# Nanobody variants against a PepSY domain-containing protein

The target was a PepSY domain-containing protein from Rhodocyclaceae, and the sequence used may represent one domain of it. The binding site combined a largely hydrophobic helix face with a neighbouring strand that offered backbone hydrogen bonds. The binder was a nanobody (VHH).

Target sequence: MKLHHLIVAASSVLMGTAAFAGPTCTETPESSWMPQTTMLRKLVDAGYTLERFQVTKGNCYELYGTDKDGNKVEIYHNPVDGSVVESKTKTKTKKS

Starting nanobody: QLQLQESGPGLVKPSETLSLTCTVSGGSISSGNYVWGWIRQPPGKGLEWIGHIFYVGFAIYNPSLENRVTISVDTSKNQFSLKLSSVTAADTAVYYCARPGFGRGGRTTVAVRGQGTLVTVSS

In silico complex, binder last:
Amino acid sequence: MKLHHLIVAASSVLMGTAAFAGPTCTETPESSWMPQTTMLRKLVDAGYTLERFQVTKGNCYELYGTDKDGNKVEIYHNPVDGSVVESKTKTKTKKS
Amino acid sequence: QLQLQESGPGLVKPSETLSLTCTVSGGSISSGNYVWGWIRQPPGKGLEWIGHIFYVGFAIYNPSLENRVTISVDTSKNQFSLKLSSVTAADTAVYYCARPGFGRGGRTTVAVRGQGTLVTVSS
């Protein structure tokens, strides 16, 4: 959340939809999200092998890792409830 | 260039706690949100993953060791550490810190690692 400049004057309202590099998962403040550690446990319990995990500009919990079948995956989750917003399975490996 | 270096005592008495620190240079533990881990190689045997941790403190341990192992991170020092309690001679090994990768079938692999440090458990 980077809106401290907007507290002062404007109901800065508005925004149109914007083009982004990745999805937008939520516009709720970070205080309403499940903790990263909770999300990480849910992902491990679901059978993912986790390589990286990060918060994106679109307010997503983004997993890089491997699914149960051994496929590399990149998955964006809504940090409020952990639901999948976007999922990409990468069929090519960096090297075999 | 990212570099990892192990430090800690090379000799530990049975029943005591093995304690190692990994210092990361050329990159930040909190950057990129990778996992950071420990592996070991007993004499004449293959590599064994001990566990790995995200910088936010979430750790995943090898089930065979999880009741004796703690991995922690200190982002302010750009370090992460290993404590393995109640050691026996079977814990004698070369210990490596690493930033693991993931191979075929989801198996943990070694992407970047330190030079390794021999820890001997002996009375």

Numbering runs sequentially along each chain and follows no antibody scheme. All structures and outcomes came from predicting and comparing complexes, and none was measured.

In the starting model, binder CDR1 lay along the target strand, with Asn33 and Val35 bonded backbone to backbone with target Phe53 and Glu51, respectively. In CDR2, binder Phe54 bridged strand and helix, while Phe58 and Ile60 rested on the helix. CDR3 reached the strand through Phe102. Each candidate carried one change and was compared with the template, the best design up to that point.

## 1. Pro100 to Met

Pro100 in binder CDR3, which only grazed target Glu51, was changed to Met. The candidate scored below the template. It could not be placed reliably on the target, so no new contacts could be read. Proline restricts the backbone and may have helped set the shape of CDR3.

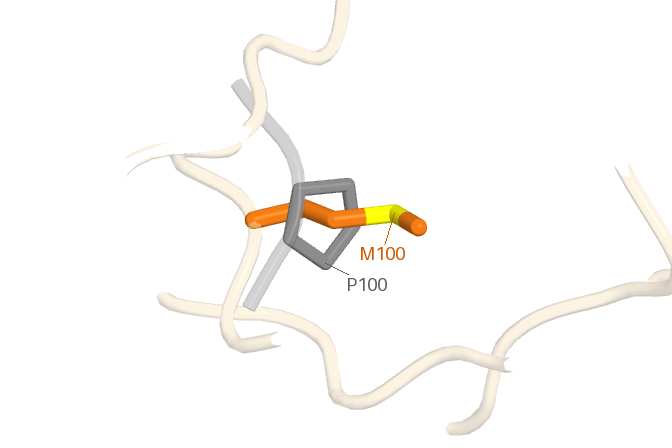
Pro100 to Met overlaid on the template's pose, with the old side chain gray and the new one orange; target residues, blue in the close-ups, are too distant to appear here. The close-ups each come from a single predicted structure, whose polar contacts are dashed; the text goes by what most predictions agree on, which may be fewer bonds.

## 2. Phe102 to Asn

Binder Phe102 lay against target Thr49, Leu50 and Glu51, and its backbone hydrogen-bonded to target Lys72. The change to Asn was disfavored by the calculation. No dependable complex emerged. A small polar amide was probably a poor substitute for a nonpolar surface against this strand.

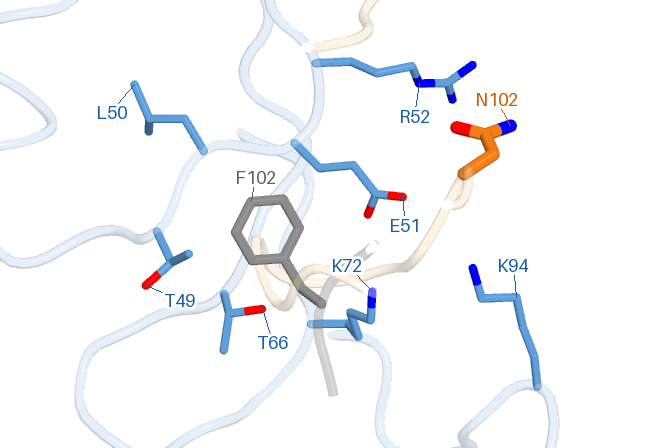
Phe102 to Asn overlaid on the template's pose, near target Thr49, Leu50, Glu51 and Lys72.

## 3. Phe58 to Leu

Phe58 in binder CDR2 covered Thr37, Leu40, Arg41 and Val44 on the target helix. With Leu in its place, the nanobody was a poorer predicted binder, and its position on the target was uncertain. Leucine remained hydrophobic, which suggested that the breadth or flatness of the ring mattered too.

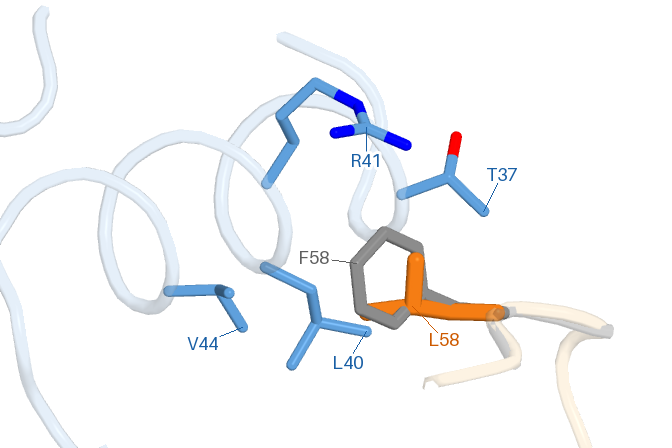
Phe58 to Leu overlaid on the template's pose, with target Thr37, Leu40, Arg41 and Val44.

## 4. Phe58 to Tyr

This change added a hydroxyl to the same helix-facing ring of the binder. The candidate scored below the template and gave no trustworthy binding geometry. The polar group may have carried a cost beside the helix that the starting interface could not absorb.

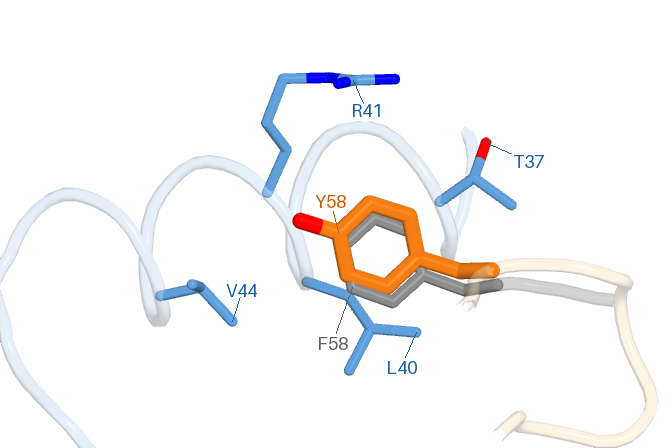
Phe58 to Tyr beside target Thr37, Leu40, Arg41 and Val44.

## 5. Phe58 to Ile

Binder Phe58, spanning the target helix from Thr37 to Val44, was replaced with the β-branched Ile. The change was expected to reduce affinity, and the starting design remained the template. The model did not settle on a clear placement. Like leucine, isoleucine probably covered the helix less well than a ring.

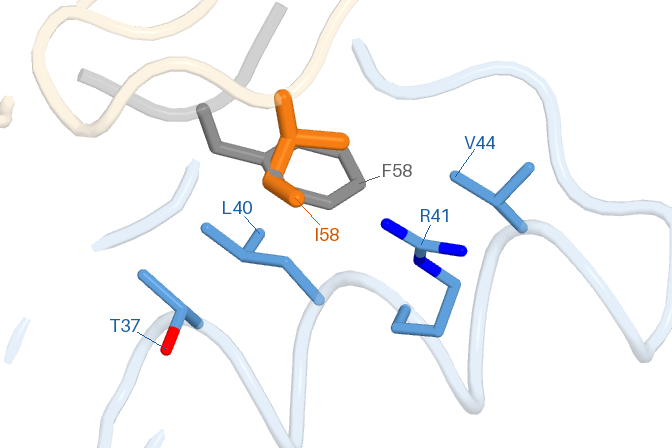
Phe58 to Ile with target Thr37, Leu40, Arg41 and Val44.

## 6. Asn33 to Gly

Asn33 in binder CDR1 touched target Phe53 and Gln54 and shared a backbone hydrogen bond with Phe53. With Gly there, the candidate scored far above the template and replaced it.

Gly33 kept the hydrogen bond and gave up the packing, so extra contact at this position did not account for the gain. Glycine can adopt backbone angles that are difficult for other residues, and it may have let CDR1 meet the target strand with less strain or crowding.

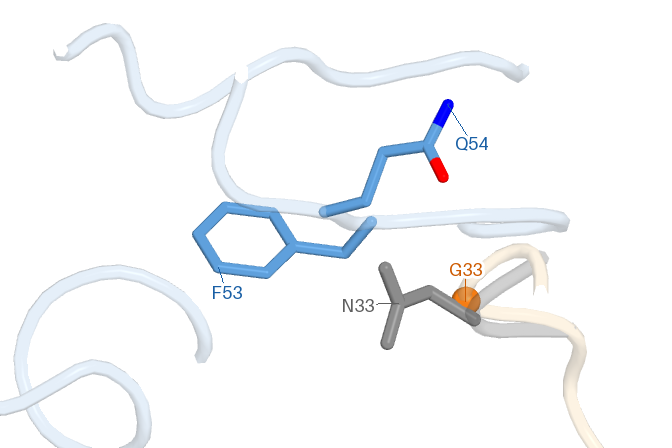
Asn33 to Gly, with the earlier binder overlaid on the new pose beside target Phe53 and Gln54.

## 7. Gly33 to Tyr

Binder Gly33, whose contact was the backbone bond to target Phe53, was changed to Tyr. The calculation strongly disfavored this candidate and found no convincing way to seat it. A bulky ring probably could not fit where the two backbones approached each other.

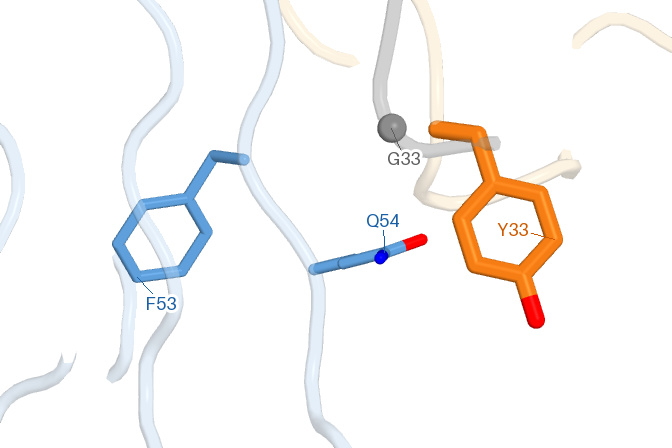
Gly33 to Tyr beside target Phe53 and Gln54.

## 8. Pro100 to Tyr

Tyr replaced binder Pro100, which made only a glancing contact with target Glu51. The result was a much poorer predicted binder with an unresolved binding mode. Since both Met and Tyr fared worse, the position seemed to need proline's compactness or its hold on the loop.

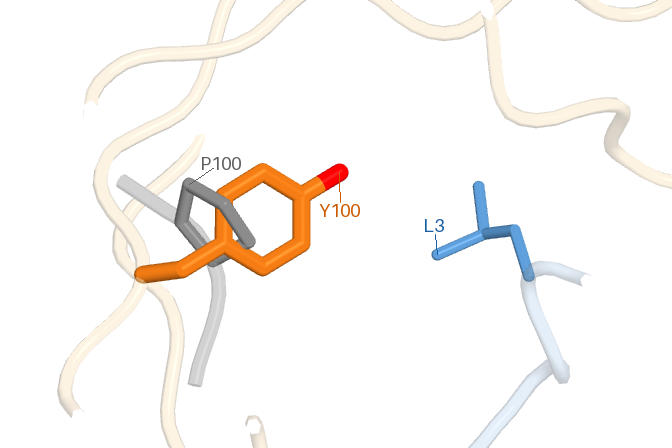
Pro100 to Tyr overlaid on the template's pose, with target Leu3.

## 9. Thr108 to Val

Thr108 in binder CDR3 had no consistent contact with the target, and Val exchanged its hydroxyl for a methyl group. The candidate scored about level with the template and was not kept. Val108 likewise found no steady partner, suggesting that the hydroxyl mattered little.

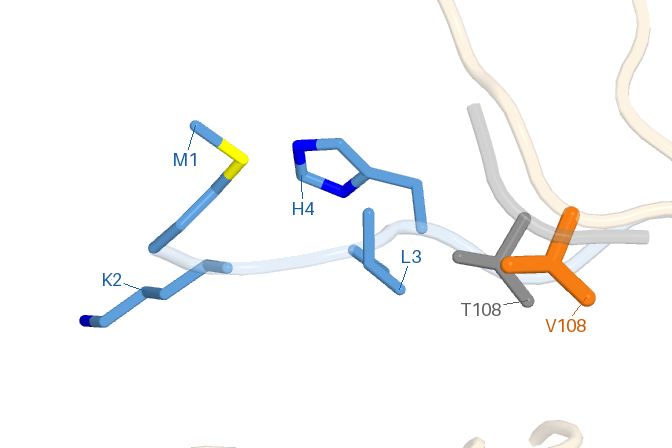
Thr108 to Val with target Met1, Lys2, Leu3 and His4.

## 10. Phe58 to Tyr with Gly33 present

Binder Phe58 still touched target Thr37, Leu40, Arg41 and Val44 when Tyr was tried on the Gly33 template. Predicted affinity was essentially unchanged, and Phe stayed.

Tyr58 contacted target Leu40, Arg41 and Val44 but no longer Thr37. The same change had been disfavored in candidate 4, so its effect depended on the background. A better-seated CDR1 may have made the hydroxyl tolerable.

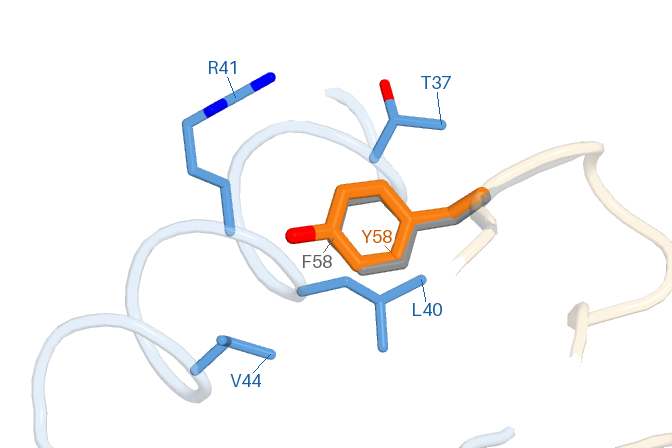
Phe58 to Tyr on the Gly33 template, with target Thr37, Leu40, Arg41 and Val44.

## 11. Thr108 to Leu

Binder Thr108, without a regular partner on the target, was changed to Leu. This candidate scored below the template. Leu108 made no lasting contact either, but the nanobody sat differently on the target. The contacts did not explain the loss, although leucine may have disturbed a loop shape that the smaller, β-branched Thr and Val both supported.

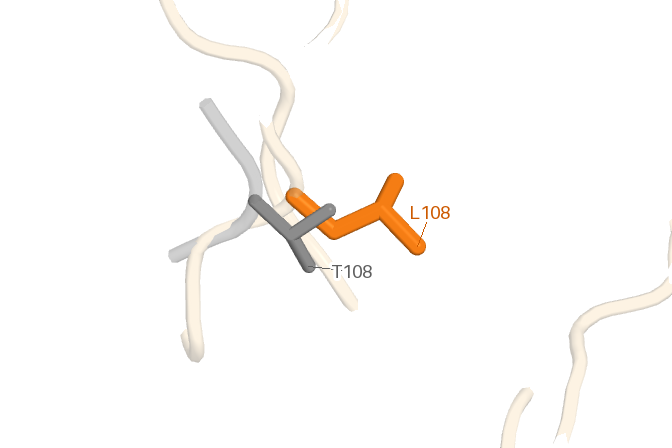
Thr108 to Leu, with the earlier binder overlaid on the new pose and no target residue near enough to draw.

## 12. Gly32 to Glu

Gly32 in binder CDR1 hydrogen-bonded through its backbone to target Arg52. The calculation was indifferent to Glu at this position, and the template was retained.

Glu32 kept that bond and added a salt bridge with Arg52. Elsewhere, the template's hydrogen bond from the binder Phe102 backbone to target Glu51 disappeared. The two effects may have cancelled, or the salt bridge may have been worth little, as is common on protein surfaces.

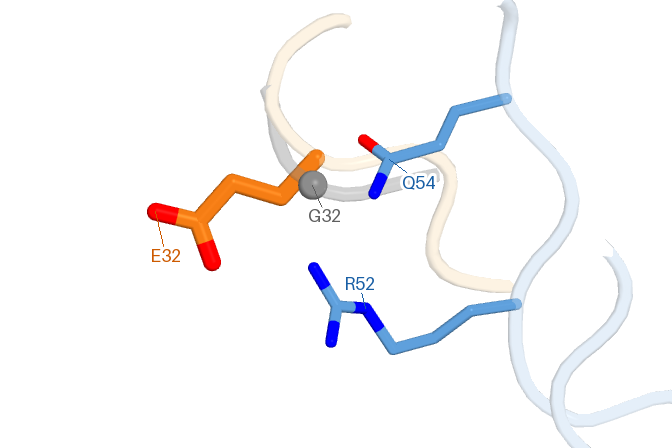
Gly32 to Glu beside target Arg52 and Gln54.

## 13. Gly33 to Pro

Pro replaced binder Gly33 at its backbone pairing with target Phe53. The change was expected to reduce affinity greatly, and no reliable arrangement of the complex was obtained. Proline has restricted backbone angles and lacks an amide hydrogen, both awkward for strand pairing. Together with Asn and Tyr, it pointed to a need for glycine's small size or flexibility.

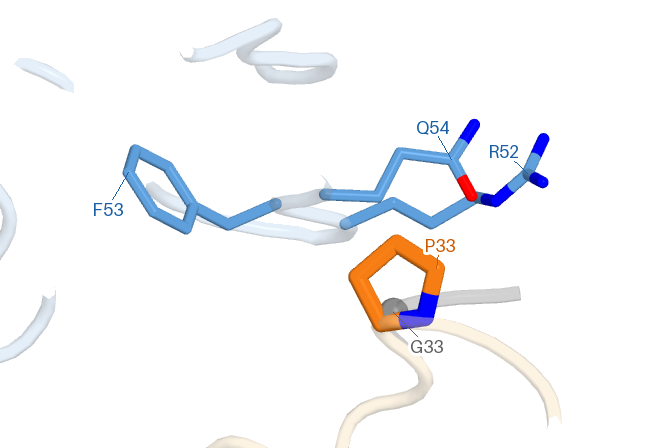
Gly33 to Pro overlaid on the template's pose, with target Arg52, Phe53 and Gln54.

## 14. Gly32 to Asn

Binder Gly32, linked by its backbone to target Arg52, was changed to Asn. The candidate was a comparable predicted binder and was not carried forward. Asn32 preserved that link, while binder Phe102 again lost its backbone bond to target Glu51. Unlike its neighbour, position 32 apparently had room for a side chain.

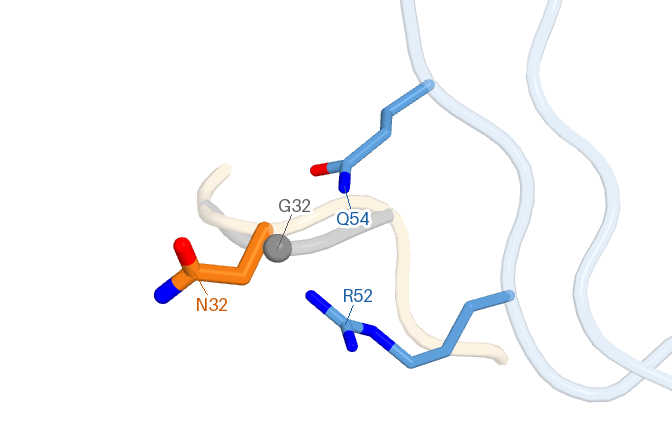
Gly32 to Asn with target Arg52 and Gln54.

## 15. Gly106 to Ala

Gly106 in binder CDR3 brushed target Thr49, Thr66 and Gly70. Changing it to Ala made no appreciable difference to the prediction, so Gly remained. Ala106 rested against target Thr49, but the backbone bond from binder Phe102 to target Glu51 was lost. A small adjustment of the loop may have offset the added packing.

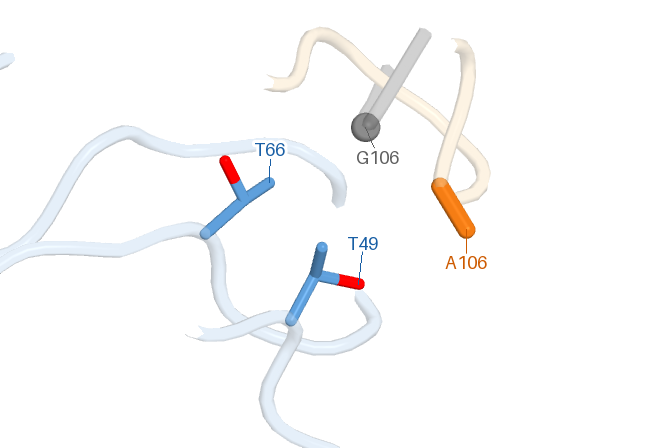
Gly106 to Ala near target Thr49 and Thr66.

## 16. Phe102 to Val

In this template, binder Phe102 contacted target Thr49, Leu50 and Glu51, with backbone hydrogen bonds to target Glu51 and Lys72. The Val candidate scored about the same and was not adopted.

Val102 kept those bonds and the packing against target Thr49 and Glu51, trading Leu50 for Thr66. A smaller hydrophobic residue therefore seemed sufficient. The polar Asn had been disfavored, though on the starting template, which made the comparison indirect.

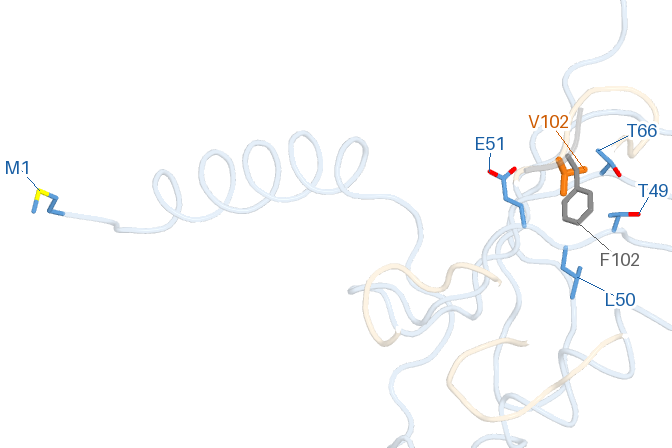
Phe102 to Val among target Thr49, Leu50, Glu51 and Thr66.

## 17. Arg104 to Tyr

Arg104 in binder CDR3, which lay against Thr91 and Lys92 in a target loop, was changed to Tyr. The change was favored by the calculation, and this candidate became the template.

Tyr104 retained those contacts and also reached target Lys72, although binder Phe102 lost its backbone bond to that lysine. Removing a positive charge probably eased repulsion in this lysine-rich patch, and the ring offered a surface for the lysines' hydrocarbon stems. The single substitution could not separate these explanations.

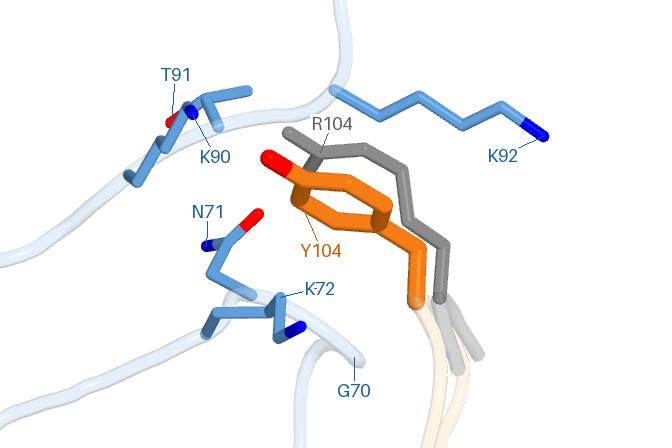
Arg104 to Tyr with target Lys72, Lys90, Thr91 and Lys92.

## 18. Tyr55 to Ala

Tyr55 in binder CDR2 had no persistent target contact. Shortening it to Ala was expected to enhance affinity, and the change was kept.

Ala55 made no steady contact either, but binder Ile60 gained packing against target Leu50. The benefit was probably indirect: removing the ring may have allowed CDR2 to settle more closely between the target's helix and strand.

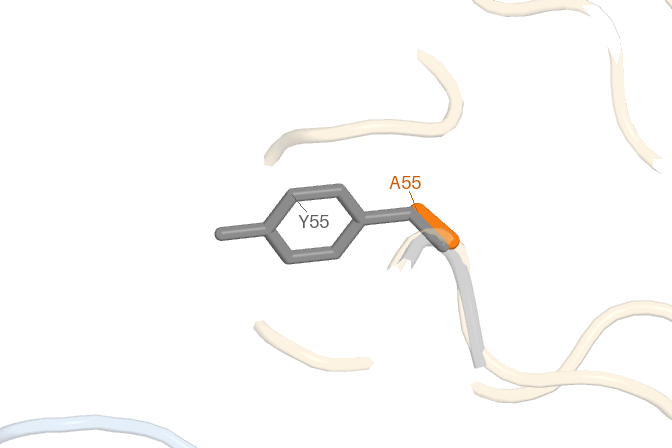
Tyr55 to Ala, with no target residue close enough to be shown.

## The resulting design

The best design was candidate 18, which combined Asn33 to Gly, Arg104 to Tyr and Tyr55 to Ala. It scored far above the starting nanobody, and its interface was predicted with confidence.

Final sequence: QLQLQESGPGLVKPSETLSLTCTVSGGSISSGGYVWGWIRQPPGKGLEWIGHIFAVGFAIYNPSLENRVTISVDTSKNQFSLKLSSVTAADTAVYYCARPGFGYGGRTTVAVRGQGTLVTVSS

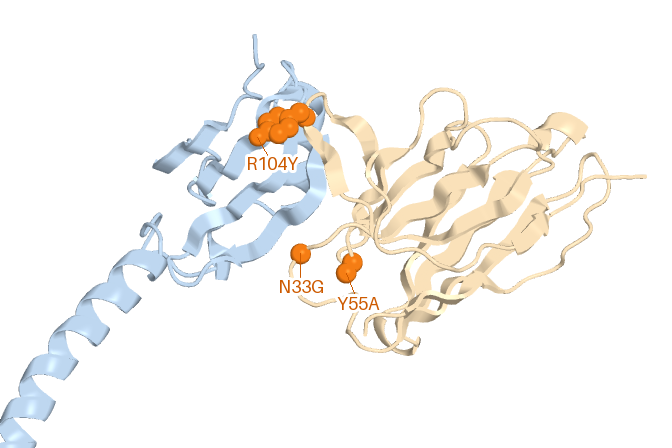
The whole final complex, with the target pale blue, the binder pale orange and the side chains that differ from the start as orange spheres.

## What the predictions favored for this target

Along the target strand, the predictions favored close backbone contact. Binder Gly32, Gly33 and Val35 hydrogen-bonded to target Arg52, Phe53 and Glu51, respectively, while binder Tyr34 lay against Arg52. Glycine at binder position 33 gave the largest gain, whereas position 32 accepted Glu or Asn without benefit.

The helix and adjoining strand were covered by hydrophobic binder residues: Phe54, Val56, Phe58 and Ile60. Of these, only position 58 was varied. Phe was the safest choice there, and Tyr matched it only with Gly33 present. At nearby binder position 55, Ala was preferred to Tyr.

In binder CDR3, the calculation supported a nonpolar residue at 102, either Phe or Val. It preferred Tyr to Arg at 104, which in the final model faced target Lys72, Lys90, Thr91 and Lys92. Binder Gly105 added a backbone bond to target Gly70.

The predictions argued against a side chain at binder position 33, Met or Tyr in place of Pro100, and Leu at 108. On the starting template, they also disfavored Leu or Ile at 58 and Asn at 102. An added contact alone did not ensure better predicted affinity, and residues with little or no target contact still mattered, probably by shaping the loops.